# Minibinder mutations against an HhH-GPD domain-containing protein

The target is an HhH-GPD domain-containing protein from a viral metagenome.

Target sequence: MTDTIICISKDYINADDLVGLQEYFADLQESEFSSEPSWDYIFQKVYLHACLKKRATTAEWLIETVFPKLGAIQQIALRQIFSYGKHLLNHTNI

Starting binder sequence: SEEESEALLEEVIAEDTSEEELVRALRELKQRVGRFKEAFEEIMEHAREEGMSEEVVEDFRRMYRRALRFFRRFIRRLRRRIREARRRS

Predicted structure:
Amino acid sequence: MTDTIICISKDYINADDLVGLQEYFADLQESEFSSEPSWDYIFQKVYLHACLKKRATTAEWLIETVFPKLGAIQQIALRQIFSYGKHLLNHTNI
Amino acid sequence: SEEESEALLEEVIAEDTSEEELVRALRELKQRVGRFKEAFEEIMEHAREEGMSEEVVEDFRRMYRRALRFFRRFIRRLRRRIREARRRS
């Protein structure tokens, strides 16, 4: 389930469809899972992908909406990737 | 922010936190460090594929080293708190 959520989220990001991604996550909040998804891993993969695809607004939305719902240890550790995300968003290919 | 991270850290290592909770936090933190290293490897692979300059690659390496220093400091504080909790038993 975790991998499926990541793949679908990346598809919305590839299409630059933030509204679609937001609606997808809203539907996930209403969903019942046989096993709880690894939300910290989902955030890590999806946020970095948004940065790689230069989707700054989507990356910011993920930090503002998804990141705060993670547990304390997860938030502390995952803040370390924000500098990577910012660098990816500002980088220009040679 | 760095201040938000410190506030959460102080909550995790509060004096009244049980040994069991501290051990669980240490285990979880070590797992997150592994996932962080995975993310770094993915970024470096991307950098190679995209032909990023050595200056950009070195920036990512510096960020990685800085994050590892933070993780080492956090782990040391958790281990110290675990030892303190054990002495109270």
């Amino acid at each position: 389930m975790t991998d499926t959520i990541i793949c679908i989220s990346k598809d919305y990001i590839n299409a630059d469809d933030l509204v679609g991604l937001q609606e997808y996550f809203a539907d996930l909040q209403e969903s019942e899972f046989s096993s709880e998804p690894s939300w910290d891993y989902i955030f890590q993969k999806v946020y970095l992908h948004a940065c790689l695809k230069k989707r700054a607004t989507t990356a910011e939305w993920l930090i503002e909406t998804v990141f705060p719902k993670l547990g304390a240890i997860q938030q502390i550790a995952l803040r370390q990737i924000f500098s990577y995300g910012k660098h990816l968003l500002n980088h220009t290919n040679i | 922010s760095e201040e938000e991270s410190e506030a959460l850290l102080e909550e995790v290592i509060a004096e009244d936190t049980s040994e069991e909770e501290l051990v669980r936090a240490l285990r979880e933190l070590k797992q997150r460090v592994g996932r962080f290293k995975e993310a770094f490897e993915e970024i470096m692979e991307h950098a190679r594929e995209e032909g990023m300059s050595e200056e950009v690659v070195e920036d990512f390496r510096r960020m990685y080293r800085r994050a590892l220093r933070f993780f080492r400091r956090f782990i040391r504080r958790l281990r110290r708190r675990i030892r303190e909790a054990r002495r109270r038993s």

Every structure and outcome here comes from a computational prediction, with nothing measured in an assay.

## Round 1: V56I

Problem: If the starting binder carried V56I, would its predicted binding get stronger?

Solution: No, it would stay about the same. In the binder's third helix, V56 rests against target H91, and isoleucine does likewise. Its extra carbon finds no new partner, so the starting design remains the current lead.

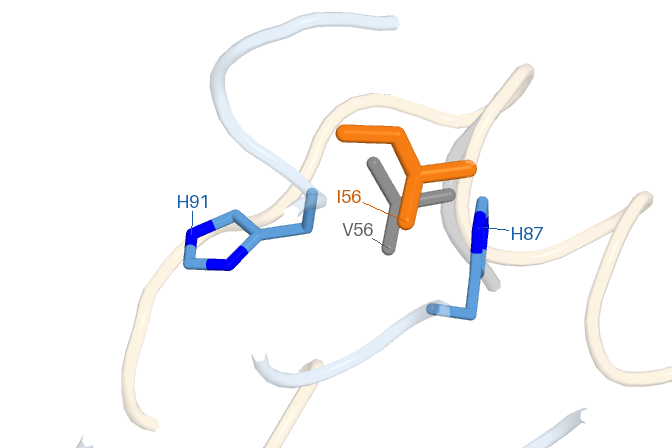
Binder mutation V56I near target H87 and H91, with the old side chain gray, the new one orange and target residues blue. In every panel, a dashed line is a polar contact in that particular model; a bond that most other predictions lack is treated as absent in the text.

## Round 2: E38L+M52T

Problem: Is the E38L+M52T variant predicted to bind worse than the current lead?

Solution: Yes, it is worse, and both mutations are dropped. In the lead, E38 in the binder's second helix grazes target Y41, while M52, in the following loop, lies against target H91. The variant cannot be placed reliably on the target, so its contacts are unknown. Losing a charge or shortening the loop side chain could each be responsible.

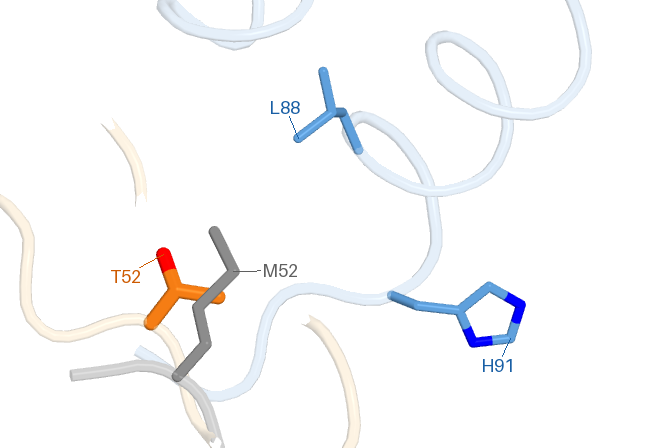
Binder mutation M52T, shown with target L88 and H91.

## Round 3: E42K+F70Y

Problem: In the model, does E42K+F70Y tighten or loosen the complex?

Solution: It loosens the modelled complex, and the lead is unchanged. E42 in the binder's second helix forms a salt bridge with target K45, and F70 in the third contacts target I76 and Q80. The variant has no dependable bound position. Lysine would set like charges together, and tyrosine adds a polar hydroxyl, but this round cannot separate their effects.

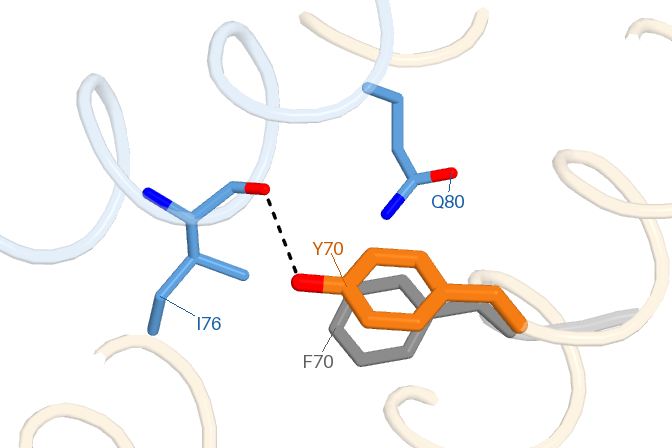
Binder mutation F70Y, shown with target I76 and Q80.

## Round 4: L9I

Problem: True or false: L9I strengthens predicted binding.

Solution: True, predicted binding improves greatly, and this variant becomes the current lead. L9, in the binder's first helix, only brushes target I76, whereas isoleucine settles against it. The two side chains are equal in size, but isoleucine branches closer to the backbone, which probably puts its nonpolar bulk where I76 can meet it.

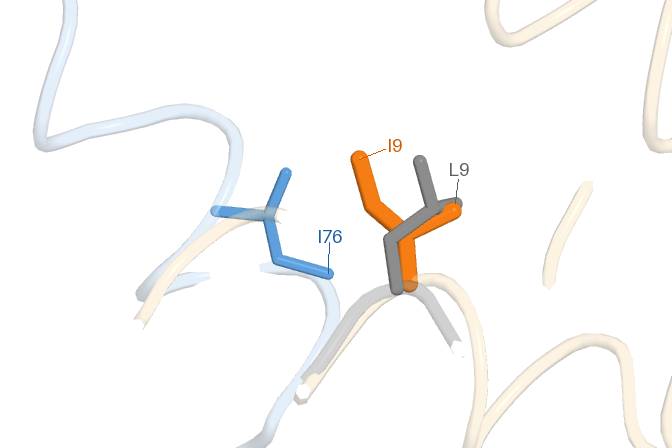
Binder mutation L9I, shown with target I76.

## Round 5: M52L

Problem: Relative to the current lead, would M52L be expected to raise or lower binding?

Solution: Lower it, most likely, so methionine stays. The binder's loop residue M52 reaches target H91, but leucine holds no lasting contact. Elsewhere, binder E28 loses target I73, and binder R35 loses a salt bridge to target D40. Methionine's long, flexible chain may supply reach that a shorter, branched one lacks, which would also fit M52T in round 2.

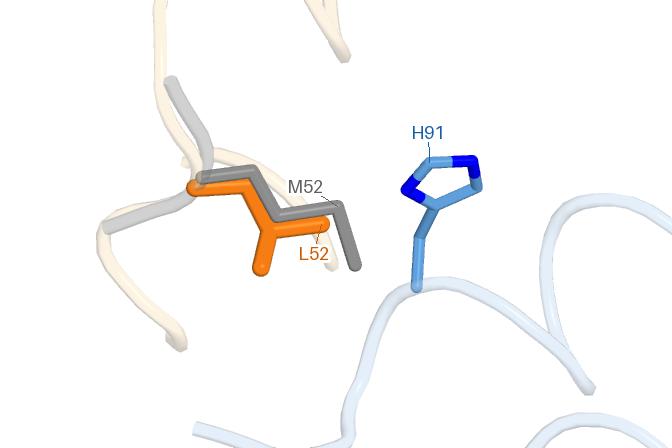
Binder mutation M52L, shown with target H91.

## Round 6: F71L

Problem: If the binder carried F71L, would its predicted binding get stronger?

Solution: No, it would weaken sharply, and F71 is retained. From the binder's third helix, this ring spans target A77 and Q80, while leucine reaches only A77. Binder F36 also loses target Q80 and Y84, and binder D59 loses its hydrogen bond to target H87. A new contact between binder I43 and target L48 does not compensate. The ring appears to support the surrounding interface as well as its own patch.

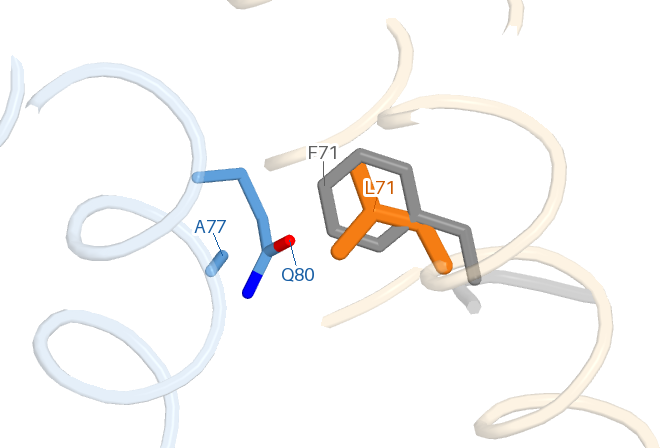
Binder mutation F71L, shown with target A77 and Q80.

## Round 7: S1T+E28F

Problem: Is the S1T+E28F variant predicted to bind worse than the current lead?

Solution: Yes, it is worse, and neither mutation is kept. S1, at the binder's tip, skims target R79, and threonine loses that touch. In the second helix, E28 contacts target I73, while phenylalanine extends to D40 and Q74 as well.

However, the salt bridge from binder E4 to target R79 disappears, as do contacts from binder A25 to target I73 and binder R32 to target L78. The bulky ring may displace its neighbours, though neither mutation is tested alone.

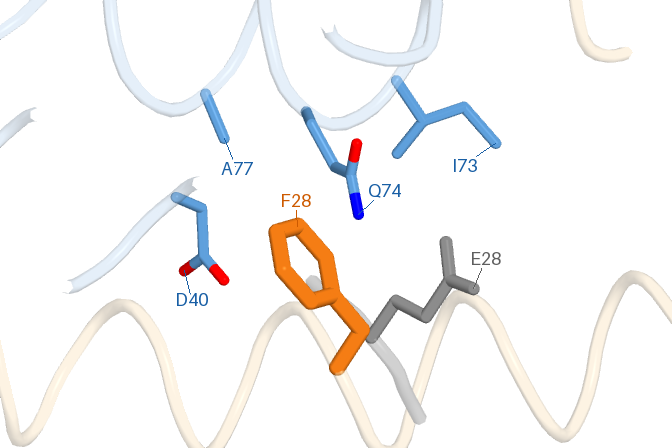
Binder mutation E28F, shown with target D40, I73, Q74 and A77.

## Round 8: S5T+R72E

Problem: In the model, does S5T+R72E tighten or loosen the complex?

Solution: It tightens the modelled complex, and both mutations join the current lead. At position 5 in the binder's first helix, serine and threonine alike only graze target I76 and R79. Position 72, in the third helix, has no stable target contact with either charge. The contacts do not explain the gain, and neither mutation can be credited alone.

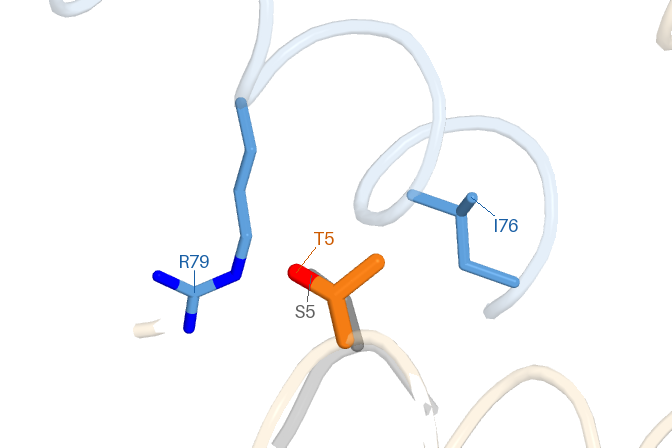
Binder mutation S5T, shown with target I76 and R79.

## Round 9: T17V

Problem: True or false: T17V strengthens predicted binding.

Solution: False; predicted binding gets weaker, and T17 stays. This position lies in the loop after the binder's first helix, where neither residue engages the target. Valine trades threonine's hydroxyl for a methyl group, but the contacts offer no reason for the decline.

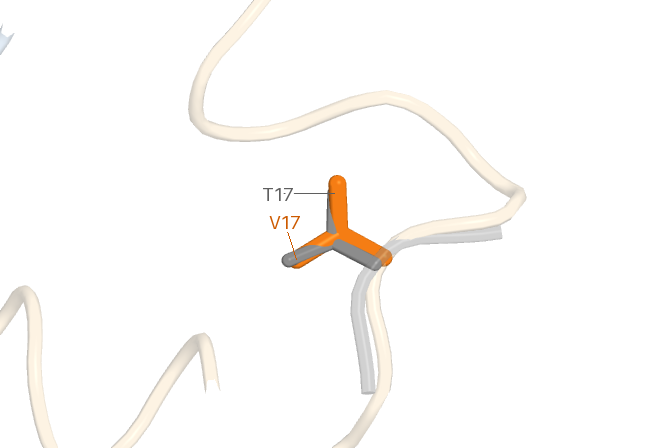
Binder mutation T17V, with no target residue near enough to draw.

## Round 10: F74L

Problem: Relative to the current lead, would F74L be expected to raise or lower binding?

Solution: Lower it, most likely, so the lead keeps F74. This ring in the binder's third helix covers target I73 and I76, whereas leucine makes only a glancing contact with I76. Binder E28 also loses I73. Leucine is still hydrophobic, but it seems too small to cover this nonpolar patch.

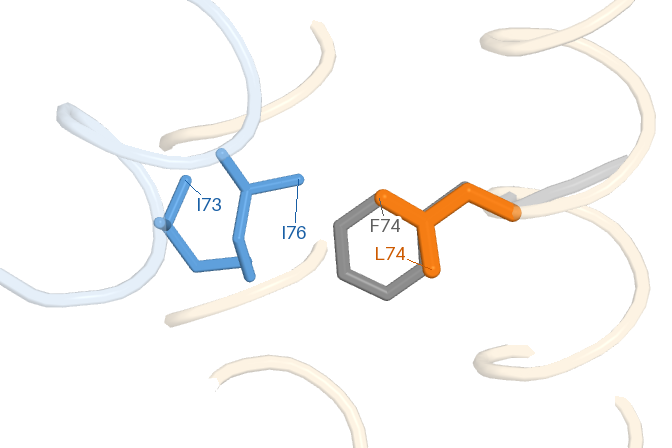
Binder mutation F74L, shown with target I73 and I76.

## Round 11: L8V+A39R

Problem: If the binder carried L8V+A39R, would its predicted binding get stronger?

Solution: No, it would become much weaker, and both mutations are discarded. In the lead, L8 in the binder's first helix leans on target I76, and A39 in the second sits just within reach of target Q44 and L48. The model finds no trustworthy arrangement for the variant. Valine might fall short of I76, or arginine might crowd a space suited to alanine, but the cause is unresolved.

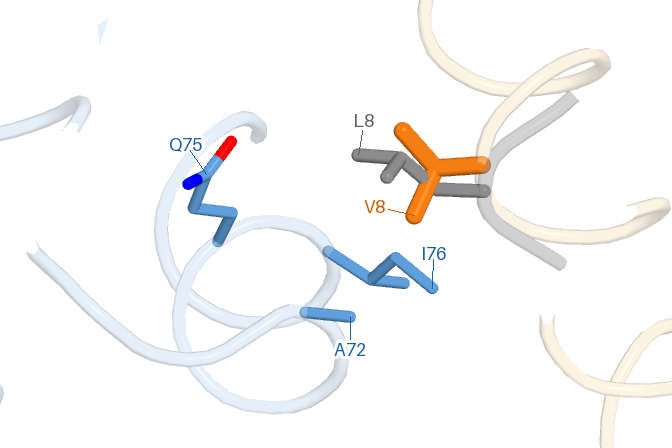
Binder mutation L8V, shown with target A72, Q75 and I76.

## Round 12: A67G

Problem: Is the A67G variant predicted to bind worse than the current lead?

Solution: No, it is better, and it becomes the current lead. A67, in the binder's third helix, presses against target Q80, which glycine hardly reaches. A backbone hydrogen bond between binder Y64 and target Y84 is lost too. These losses do not explain the gain, especially as glycine usually destabilizes helices. One possibility is that removing the methyl group gives Q80 more room.

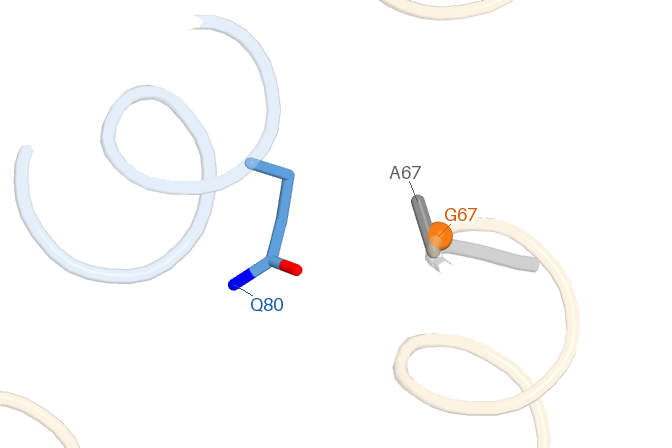
Binder mutation A67G, shown with target Q80.

## Round 13: F60N

Problem: In the model, does F60N tighten or loosen the complex?

Solution: It loosens the modelled complex, so F60 remains. This ring in the binder's third helix nestles among target Y84, H87 and L88. Asparagine only skims Y84 and H87 and misses L88. A small polar amide is probably a poor substitute for a broad nonpolar face among these rings and leucine.

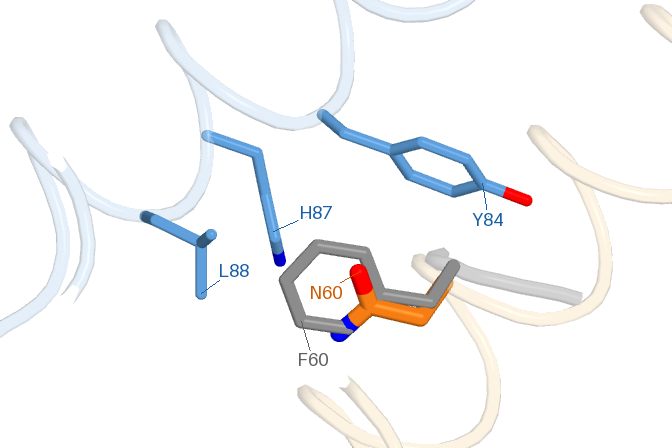
Binder mutation F60N, shown with target Y84, H87 and L88.

## Round 14: R83E

Problem: True or false: R83E strengthens predicted binding.

Solution: False; predicted binding is essentially unchanged, and the lead stands. Position 83, late in the binder's third helix, has no persistent target contact as arginine or glutamate, which may be why it tolerates a charge reversal. Binder M52 picks up a contact with target H91, without evident benefit.

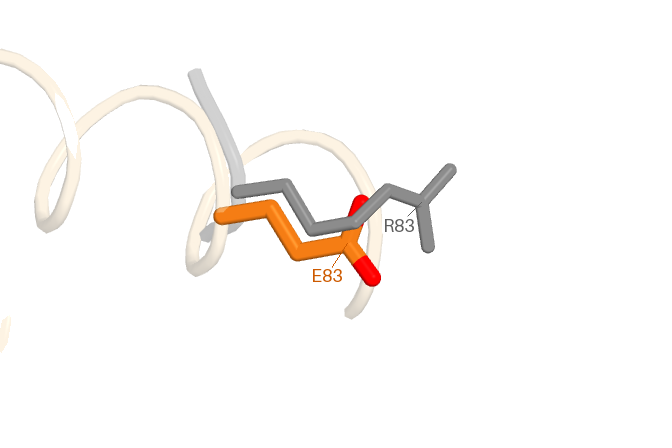
Binder mutation R83E, with no target residue near enough to draw.

## Round 15: T17V+V56I

Problem: Relative to the current lead, would T17V+V56I be expected to raise or lower binding?

Solution: Neither; it would likely leave binding unchanged, and the pair is not adopted. Binder loop position 17 still makes no lasting target contact, and position 56 meets target H91 as either residue. T17V alone lowered predicted binding in round 9, so its effect may depend on V56I or on A67G, added since. The contacts do not settle this.

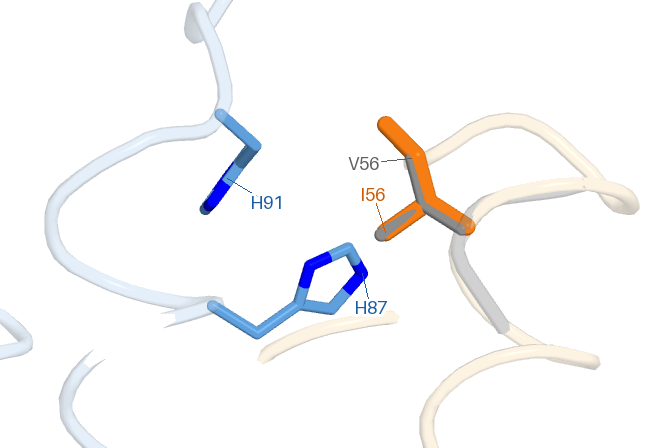
Binder mutation V56I, shown with target H87 and H91.

## Round 16: F70Y

Problem: If the binder carried F70Y alone, would its predicted binding get stronger?

Solution: No, it would weaken greatly, and F70 is kept. Both rings contact target I76 and Q80 from the binder's third helix, so the contacts do not account for the drop. The added hydroxyl may be crowded, or buried without a hydrogen-bond partner. F70Y could therefore have contributed in round 3, although that does not clear E42K.

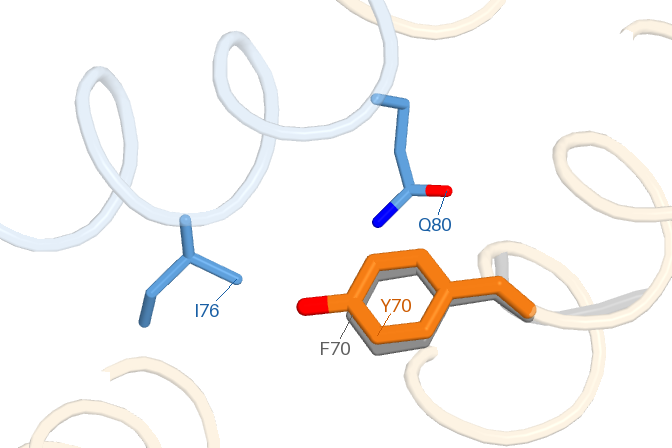
Binder mutation F70Y, shown with target I76 and Q80.

## Round 17: R66H

Problem: Is the R66H variant predicted to bind worse than the current lead?

Solution: No, it is about equivalent, and the lead keeps R66. Neither side chain at this position in the binder's third helix holds on to the target, so arginine's length and charge seem dispensable. Binder M52 again gains a contact with target H91, to no clear advantage.

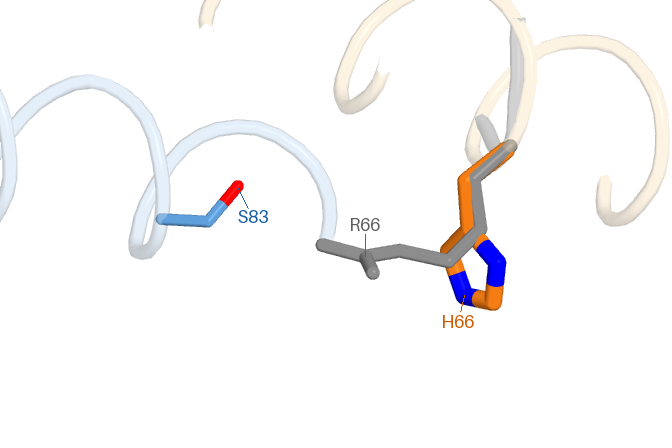
Binder mutation R66H, shown with target S83.

## The final design

The best design overall carries S5T+L9I+A67G+R72E. It is predicted to bind far better than the starting binder, with a confidently modelled interface.

Final binder sequence: SEEETEALIEEVIAEDTSEEELVRALRELKQRVGRFKEAFEEIMEHAREEGMSEEVVEDFRRMYRRGLRFFERFIRRLRRRIREARRRS

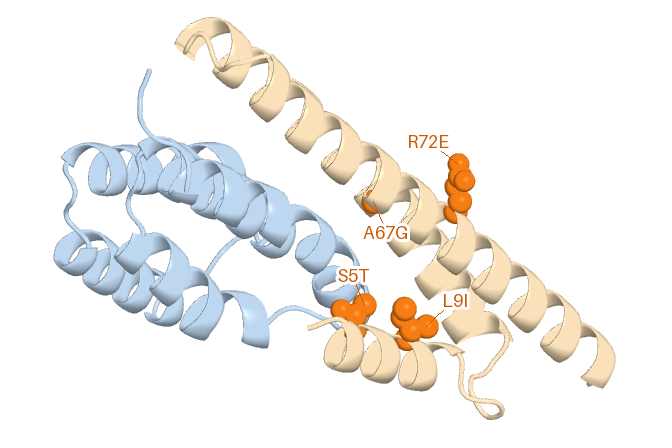
The whole final complex, with the target pale blue, the binder pale orange and side chains that differ from the start as orange spheres.

## What this target wants from a binder

The predictions favor close nonpolar cover of target I73 and I76, supplied by binder L8, I9, V12, A25, F70 and F74. Shape matters here, with isoleucine strongly preferred to leucine at position 9.

Along the same target helix, they favor phenylalanine at binder positions 74, 70, 71 and 60, together covering I73 through L88. Binder F36, F40, I43 and M63 also gather around target Y84, though they are never mutated. Near target Q80, glycine is preferred to alanine at binder position 67. At the far end, binder M52 reaches target I94 in the final model, and position 56 accepts valine or isoleucine against target H91.

The model also pairs binder E4, R32 and E42 with the oppositely charged target R79, D40 and K45, although no round isolates their value. Binder positions 66 and 83 tolerate the changes tried, and S5T+R72E is favored only as a pair.

The predictions argue against shrinking the binder's rings at 60, 71 and 74, adding a hydroxyl at 70, or shortening M52. Bulk at 28 or 39, a shorter side chain at 8 and a positive charge at 42 are also suspect, but each appears only alongside another mutation.